# Editing a minibinder against a colicin immunity protein

A phenylalanine on an exposed strand marks this site on the colicin immunity protein of the Burkholderia cepacia complex, its backbone hydrogen-bonding to both a strand and a helix of a 79-residue minibinder.

Target sequence: MSIDRKRRYEMADDFFSLGGSIVMKLTVDAAIEVCEQAAQHGVIVSRIEGGIWHSPGFEARIDCIWDAKIDPPVNDDLTEKSNLEAAEFIREESQVHDVFIVTTFKMTGR

Starting binder: MEKKIKEVVEEIKRNGYGNLEYYFDGERYIINVYKDKKDIGGIPLYQIIISEKSVLQYSQTNSEEAFELQRKIVKLLKQ

Here is the predicted structure of the unmutated complex.
């Protein structure tokens, strides 16, 4: 099952089930839910890249990029707080931007 | 901006896309990337449209290469 790079996905469940990190384009609501649910999936949000959707074209906005400020592995509370900051960035940017790419890393893969 | 567009064009060529044309349409820079030299002037493999703060890409393919190229261009322009 492969991710369609010409589609904007509307469900956070698709992100977690298909492995959407880096490659999946998401609606505002889906991207926010990914960030808010990330900690319970053992996932750290490291980068948000947003823009404007011209189905099927993606207009990447250079001024709509967020990077997490967490360095070496942090505890669950700091991870959740950082992930919620990513969600807030998307909320603020959603006034102008309607498509987002979420980059994530697993907190513990062993 | 014109200097950065030349850098973008060179990056596209470094990624194996030597059949391209680019121009300014009065508002935005248009880069048309073609699969073969004979296709130039027709339908591009990728059309990349660059404004001051954005990179819009249309692609004939649903490929990882197209997406990765767009991300490289965004990174270059953000510098």
């Amino acid at each position: 099952m492969s991710i369609d790079r010409k589609r904007r996905y509307e469900m956070a469940d698709d992100f977690f089930s298909l492995g959407g990190s880096i490659v999946m384009k998401l609606t505002v609501d889906a991207a926010i839910e990914v960030c808010e649910q990330a900690a319970q999936h053992g996932v750290i949000v490291s980068r948000i890249e947003g823009g404007i959707w011209h189905s099927p074209g993606f207009e990447a906005r250079i001024d709509c990029i967020w990077d997490a400020k967490i360095d070496p592995p942090v505890n669950d509370d700091l991870t959740e707080k950082s992930n919620l900051e990513a969600a807030e960035f998307i909320r603020e940017e959603s006034q102008v931007h309607d498509v987002f790419i979420v980059t994530t890393f697993k907190m513990t893969g062993r | 901006m014109e200097k950065k567009i030349k850098e973008v064009v060179e990056e596209i060529k470094r990624n194996g896309y030597g059949n391209l044309e680019y121009y300014f349409d009065g508002e935005r820079y248009i880069i048309n990337v073609y699969k073969d030299k004979k296709d130039i002037g027709g339908i591009p493999l990728y059309q990349i449209i660059i404004s001051e703060k954005s990179v819009l890409q249309y692609s004939q393919t649903n490929s990882e290469e197209a997406f990765e190229l767009q991300r490289k261009i965004v990174k270059l322009l953000k510098q």

Binder strand 4 runs alongside that phenylalanine, target F58, and helix 2 covers the neighbouring surface. All structures and outcomes here are computed, not measured.

## L56E/F67Y

The starting design is the current lead. Its L56, on strand 4, rests against target H54, G57, F58 and E59, while its F67, on helix 2, contacts target I22, V23 and I101. Following L56E/F67Y, the complex is predicted to be far less stable. No reliable pose emerges. Both edits add polarity to packed side chains, so either could be responsible.

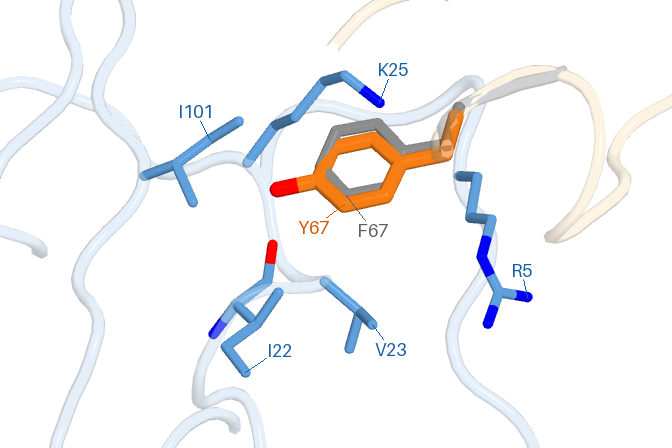
F67Y laid onto the earlier pose, with the old side chain gray, the new one orange and target R5, I22, V23, K25 and I101 blue. Here and below, any dashes link polar atoms that lie close in one sampled model; the description keeps to bonds found in a majority of the models.

## L56E

This round changes only the leucine lying across the target strand. The predicted binding outlook for L56E is strongly negative, with no dependable pose. This edit is thus damaging even without F67Y, probably because a carboxylate is costly to desolvate where leucine packs.

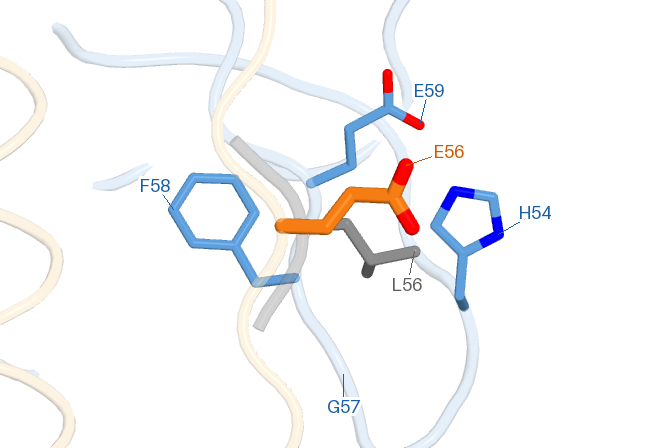
L56E beside target H54, G57, F58 and E59.

## Q70I

Binder Q70, on helix 2, hydrogen-bonds to the backbone of target F58. Under Q70I, predicted affinity goes down sharply, and the binder's placement becomes uncertain. Isoleucine has no polar group to replace the amide, so the lost bond is a likely cause.

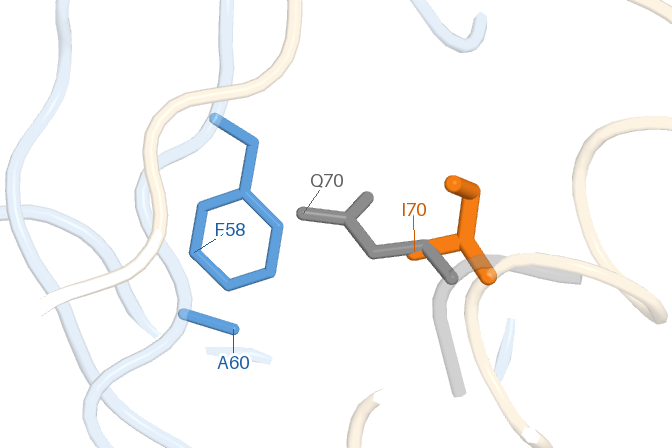
Q70I laid onto the earlier pose, near target F58 and A60.

## K53Y/S54H

Binder loop residue K53 pairs with the backbone of target I62 and touches target D63, while S54, on strand 4, hydrogen-bonds to target E59. Relative to the current lead, K53Y/S54H greatly reduces predicted binding. No trustworthy pose results. The two rings may crowd this end of the strand pairing, though their effects cannot be separated.

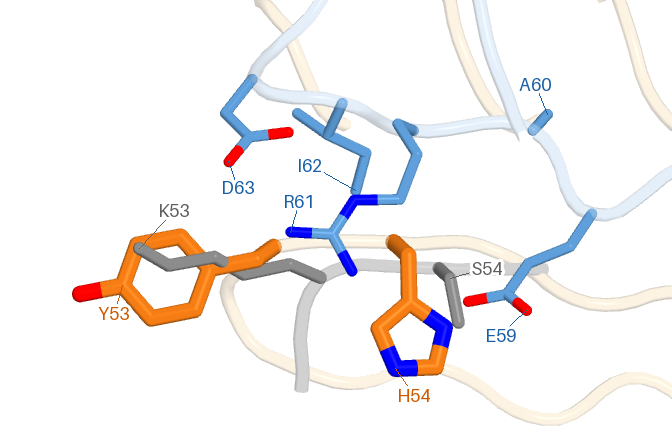
K53Y/S54H beside target E59, A60, R61, I62 and D63.

## V55E/N62F

Binder V55, on strand 4, pairs with the backbone of target A60. Binder N62, in the following loop, hydrogen-bonds to target D4 and the backbone of target R5. With V55E/N62F in place, the binder is expected to underperform the current lead badly. Its pose is unresolved, and either the new charge or the lost loop bonds could explain the drop.

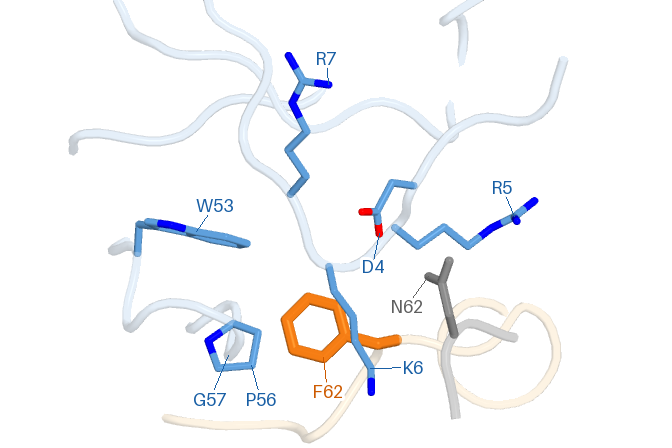
N62F laid onto the earlier pose, near target D4, R5, K6 and P56.

## L56E/Q57I

The glutamate substitution at binder L56, which covers target H54 and G57 through E59, comes here with a change at binder Q57, the backbone partner of target F58. With L56E/Q57I, the design likely ranks far below the current lead in predicted binding. There is no credible pose. Since L56E alone suffices for such a loss, the round says little about isoleucine.

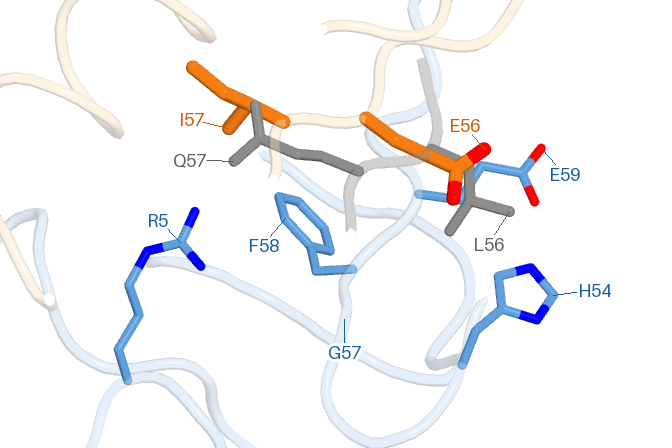
L56E/Q57I beside target R5, H54, G57, F58 and E59.

## S54D

Binder S54 both touches and hydrogen-bonds to target E59. Following S54D, the modelled complex is much less stable and has no well-defined arrangement. Aspartate presumably replaces a hydrogen-bond donor with a charge that repels the glutamate.

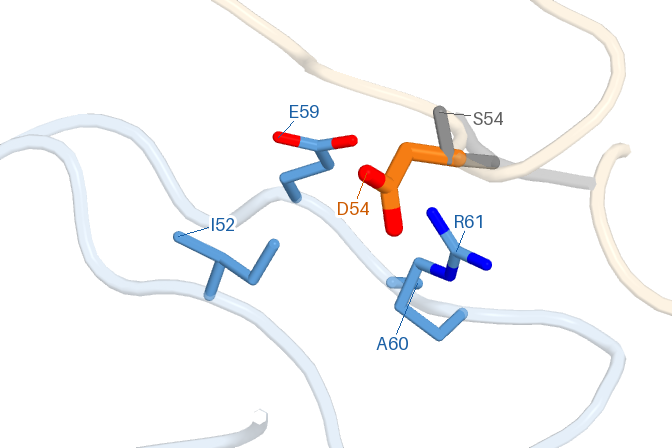
S54D laid onto the earlier pose, near target I52, E59, A60 and R61.

## L56H/K78F

Binder L56 lies over the target strand around F58, and binder K78, at the end of helix 2, leans on target I62 and I65. The computed binding outlook for L56H/K78F is strongly negative. The binder cannot be placed reliably. Histidine, like glutamate, may be too polar for position 56, but K78F could also contribute.

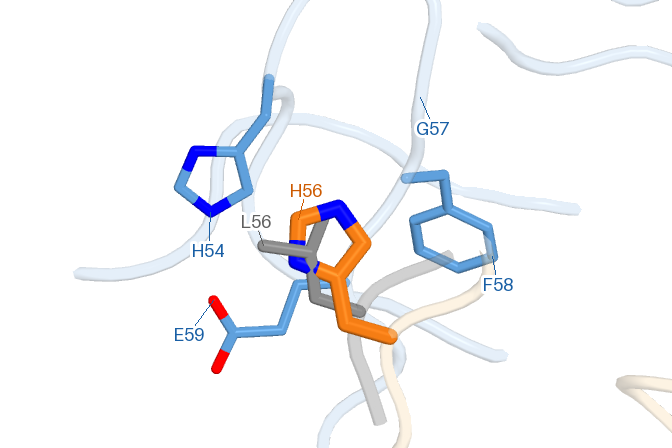
L56H beside target H54, G57, F58 and E59.

## Q57M/F67Y

Binder Q57 pairs with target F58 through its backbone, and binder F67 sits on target I22, V23 and I101. Under Q57M/F67Y, predicted affinity goes up, and this variant becomes the current lead. M57 keeps the backbone bond, Y67 now rests against target R5 and K25, and binder N62 gains a hydrogen bond to the backbone of target I3. Closer engagement of the target's N-terminal loop may account for the gain, which cannot be assigned to either edit alone.

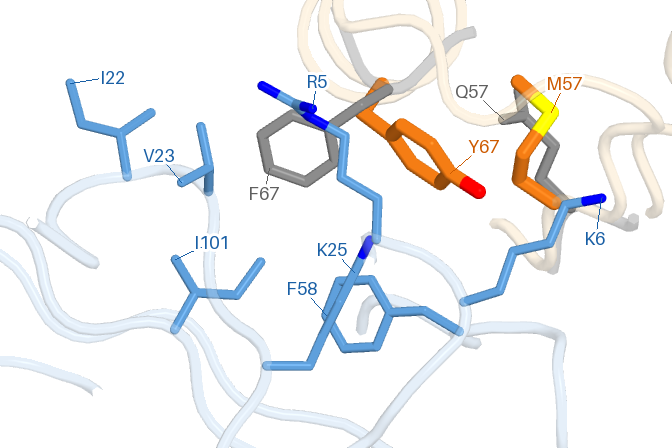
Q57M/F67Y among target R5, K6, I22, V23, K25, F58 and I101.

## V55F/R71N

In the new lead, V55 pairs with target A60, and R71, on helix 2, only grazes target I22 and E49. V55F/R71N reduces predicted binding severely, leaving no convincing pose. A bulky ring might disturb the strand pairing, or the arginine might matter more than its light contacts suggest.

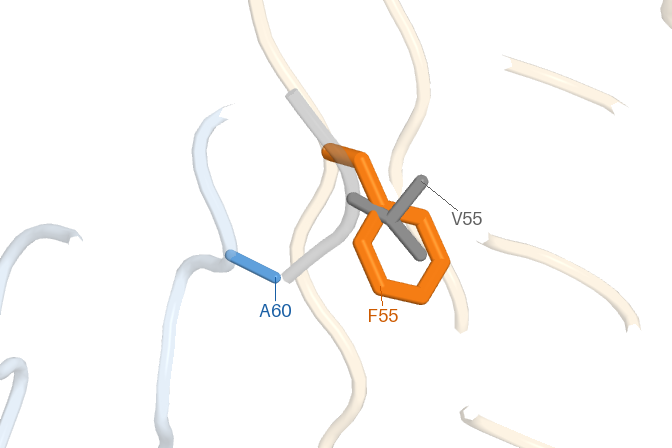
V55F laid onto the earlier pose, next to target A60.

## S54Y/N62Y

Binder S54 bonds to target E59, and binder N62 to the backbone of target I3 and R5. With S54Y/N62Y in place, the binder is predicted to fall far short of the current lead. Y54 contacts target E59 and R61, and Y62 contacts target K6 and P56, but neither retains those hydrogen bonds. Binder S59 and Q60 also lose their bonds to target K6, while binder Y67 leaves target R5 and meets target F58. The new packing apparently cannot repay the lost polar contacts.

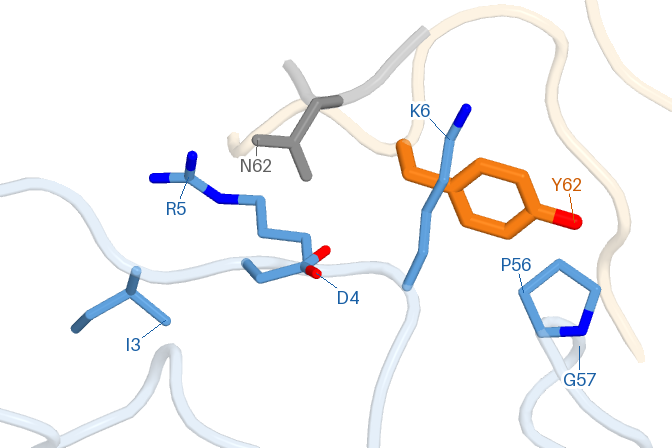
N62Y near target I3, D4, R5, K6, P56 and G57.

## N62R/Q70D

Both original binder amides bond to target backbone, N62 at I3 and R5, and Q70 at F58. With N62R/Q70D, the design is expected to rank far below the current lead as a binder. Its docking is uncertain. Like isoleucine, aspartate at position 70 lacks a side-chain donor, a plausible cause, although N62R may share the blame.

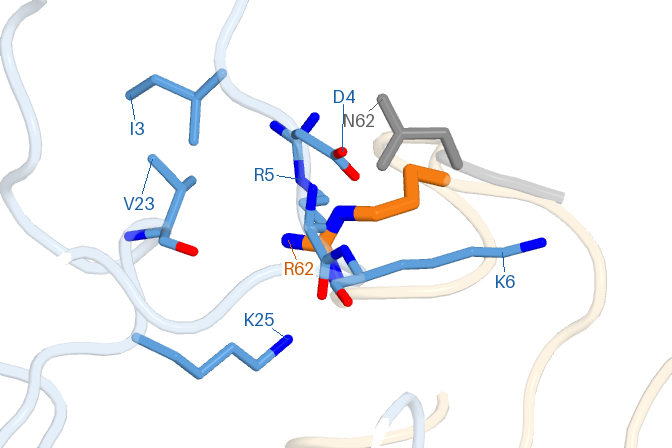
N62R laid onto the earlier pose, near target I3, D4, R5 and K6.

## T61D/N62R

In the binder loop, T61 just brushes target K6, while N62 holds target I3 through R5. Following T61D/N62R, the complex is computed to be far less stable. D61 makes no lasting contact, and R62 forms a salt bridge with target D4 and a backbone hydrogen bond with target R5. However, binder S59 and Q60 lose their bonds to target K6, and binder L56 loses contact with target F58. The salt bridge seems too little to offset these disruptions.

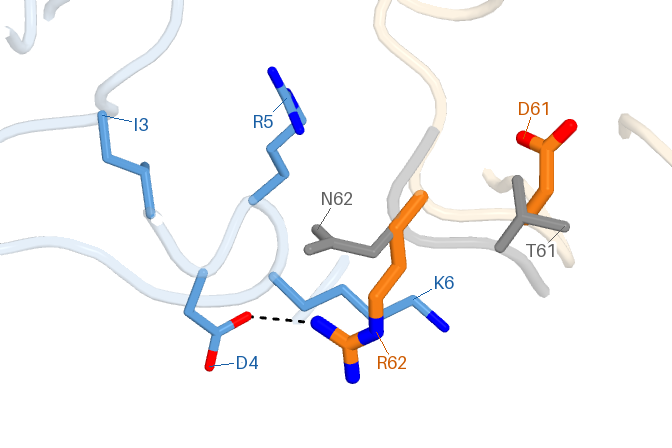
T61D/N62R beside target I3, D4, R5 and K6.

## S59Y/R71M

Binder S59, on strand 4, makes a backbone hydrogen bond with target K6, and binder R71 lightly touches target I22 and E49. The predicted binding outlook for S59Y/R71M is strongly negative. Y59 hydrogen-bonds to target K25, M71 skims target E49, F58 and A60, and binder Y67 picks up target I101. These contacts do not explain the loss, though removing a positive charge near target E49 may contribute.

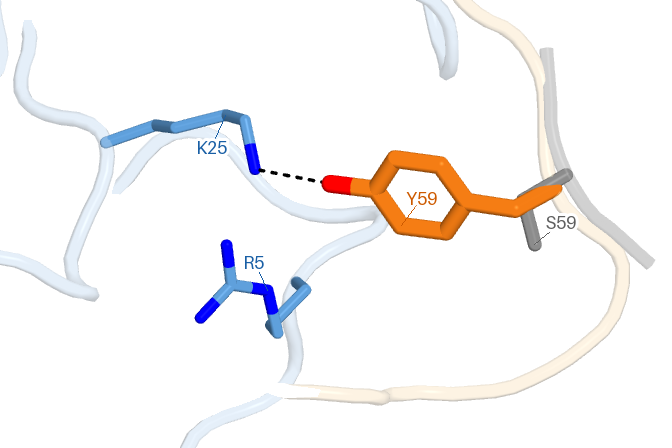
S59Y near target R5 and K25.

## Y67M

Binder Y67 lies against target R5 and K25. Under Y67M, modelled affinity goes up, and the edit joins M57 in the current lead. M67 contacts target R5 and V23, and binder R71 settles against target I22. Flexible methionine probably fits better than tyrosine between the nonpolar valine and the long arginine side chain.

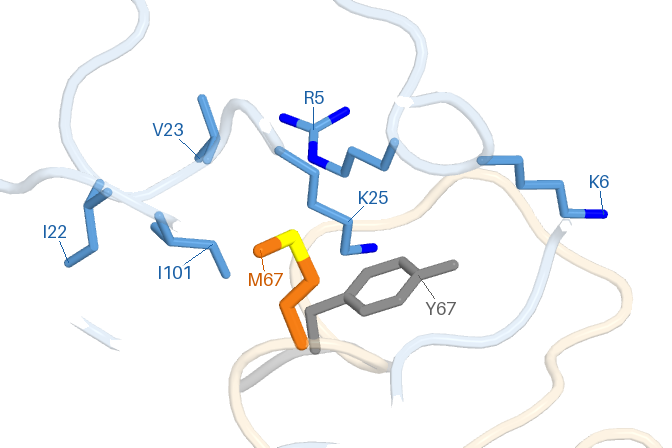
Y67M among target R5, K6, I22, V23, K25 and I101.

## I50V/K53S

Binder I50, on strand 3, has no persistent target contact, and binder K53 pairs with the backbone of target I62. Relative to the current lead, I50V/K53S improves predicted binding, and both edits are kept. V50 still makes no regular contact, while S53 retains the backbone pairing and adds a hydrogen bond to target R61. Binder S54 and K78 gain packing against target R61 and I65, respectively. A small neutral residue plausibly suits the arginine better than lysine does, but a contribution from I50V cannot be excluded.

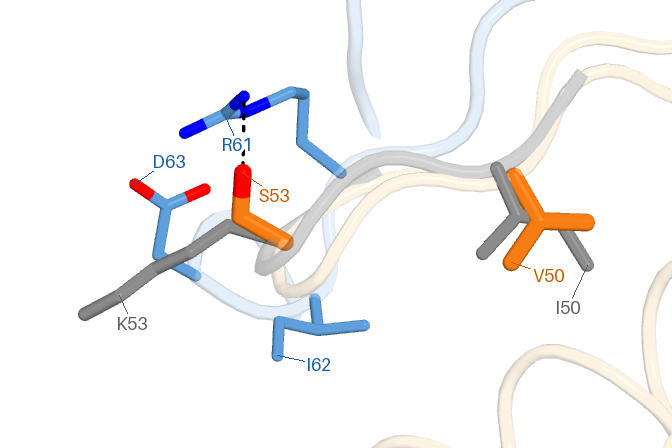
I50V/K53S, with target R61, I62 and D63.

## I50V/K53S/Q57M/F67M

The best design overall carries I50V/K53S/Q57M/F67M. It is predicted to bind far better than the start, with a confidently modelled interface.

Final binder: MEKKIKEVVEEIKRNGYGNLEYYFDGERYIINVYKDKKDIGGIPLYQIIVSESSVLMYSQTNSEEAMELQRKIVKLLKQ

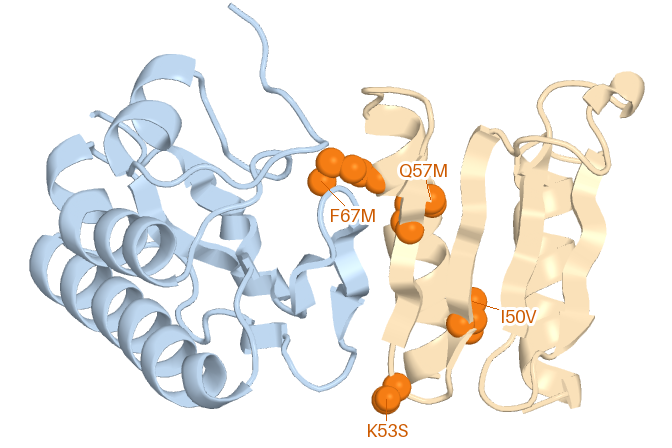
The whole final complex, with the target pale blue, the binder pale orange and side chains that differ from the start as orange spheres.

## What the target wants

The predictions favor a binder that pairs through the backbone of positions 53, 55 and 57 with target I62, A60 and F58. Along that stretch they favor nonpolar leucine at 56 and small hydroxyl side chains at 53 and 54, facing target R61 and E59. Valine at 55 and methionine at 57 complete it, though no edit isolates positions 53, 55 or 57. Binder S59, Q60 and N62 hold the target's N-terminal loop through hydrogen bonds.

On helix 2, the predictions favor methionine at 67, against target R5, V23 and K25, and glutamine at 70, bonded to the backbone of target F58. Binder R71 forms a salt bridge with target E49 in the final model, and binder L77 and K78 cover target I62.

The clearest changes to avoid are acids at binder positions 54 and 56 and loss of the amide at 70. Paired edits also argue, less directly, against aromatic rings along strand 4 and against replacing N62 or R71. In these models, new contacts do not compensate for losing the hydrogen bonds to the target's strand and N-terminal loop.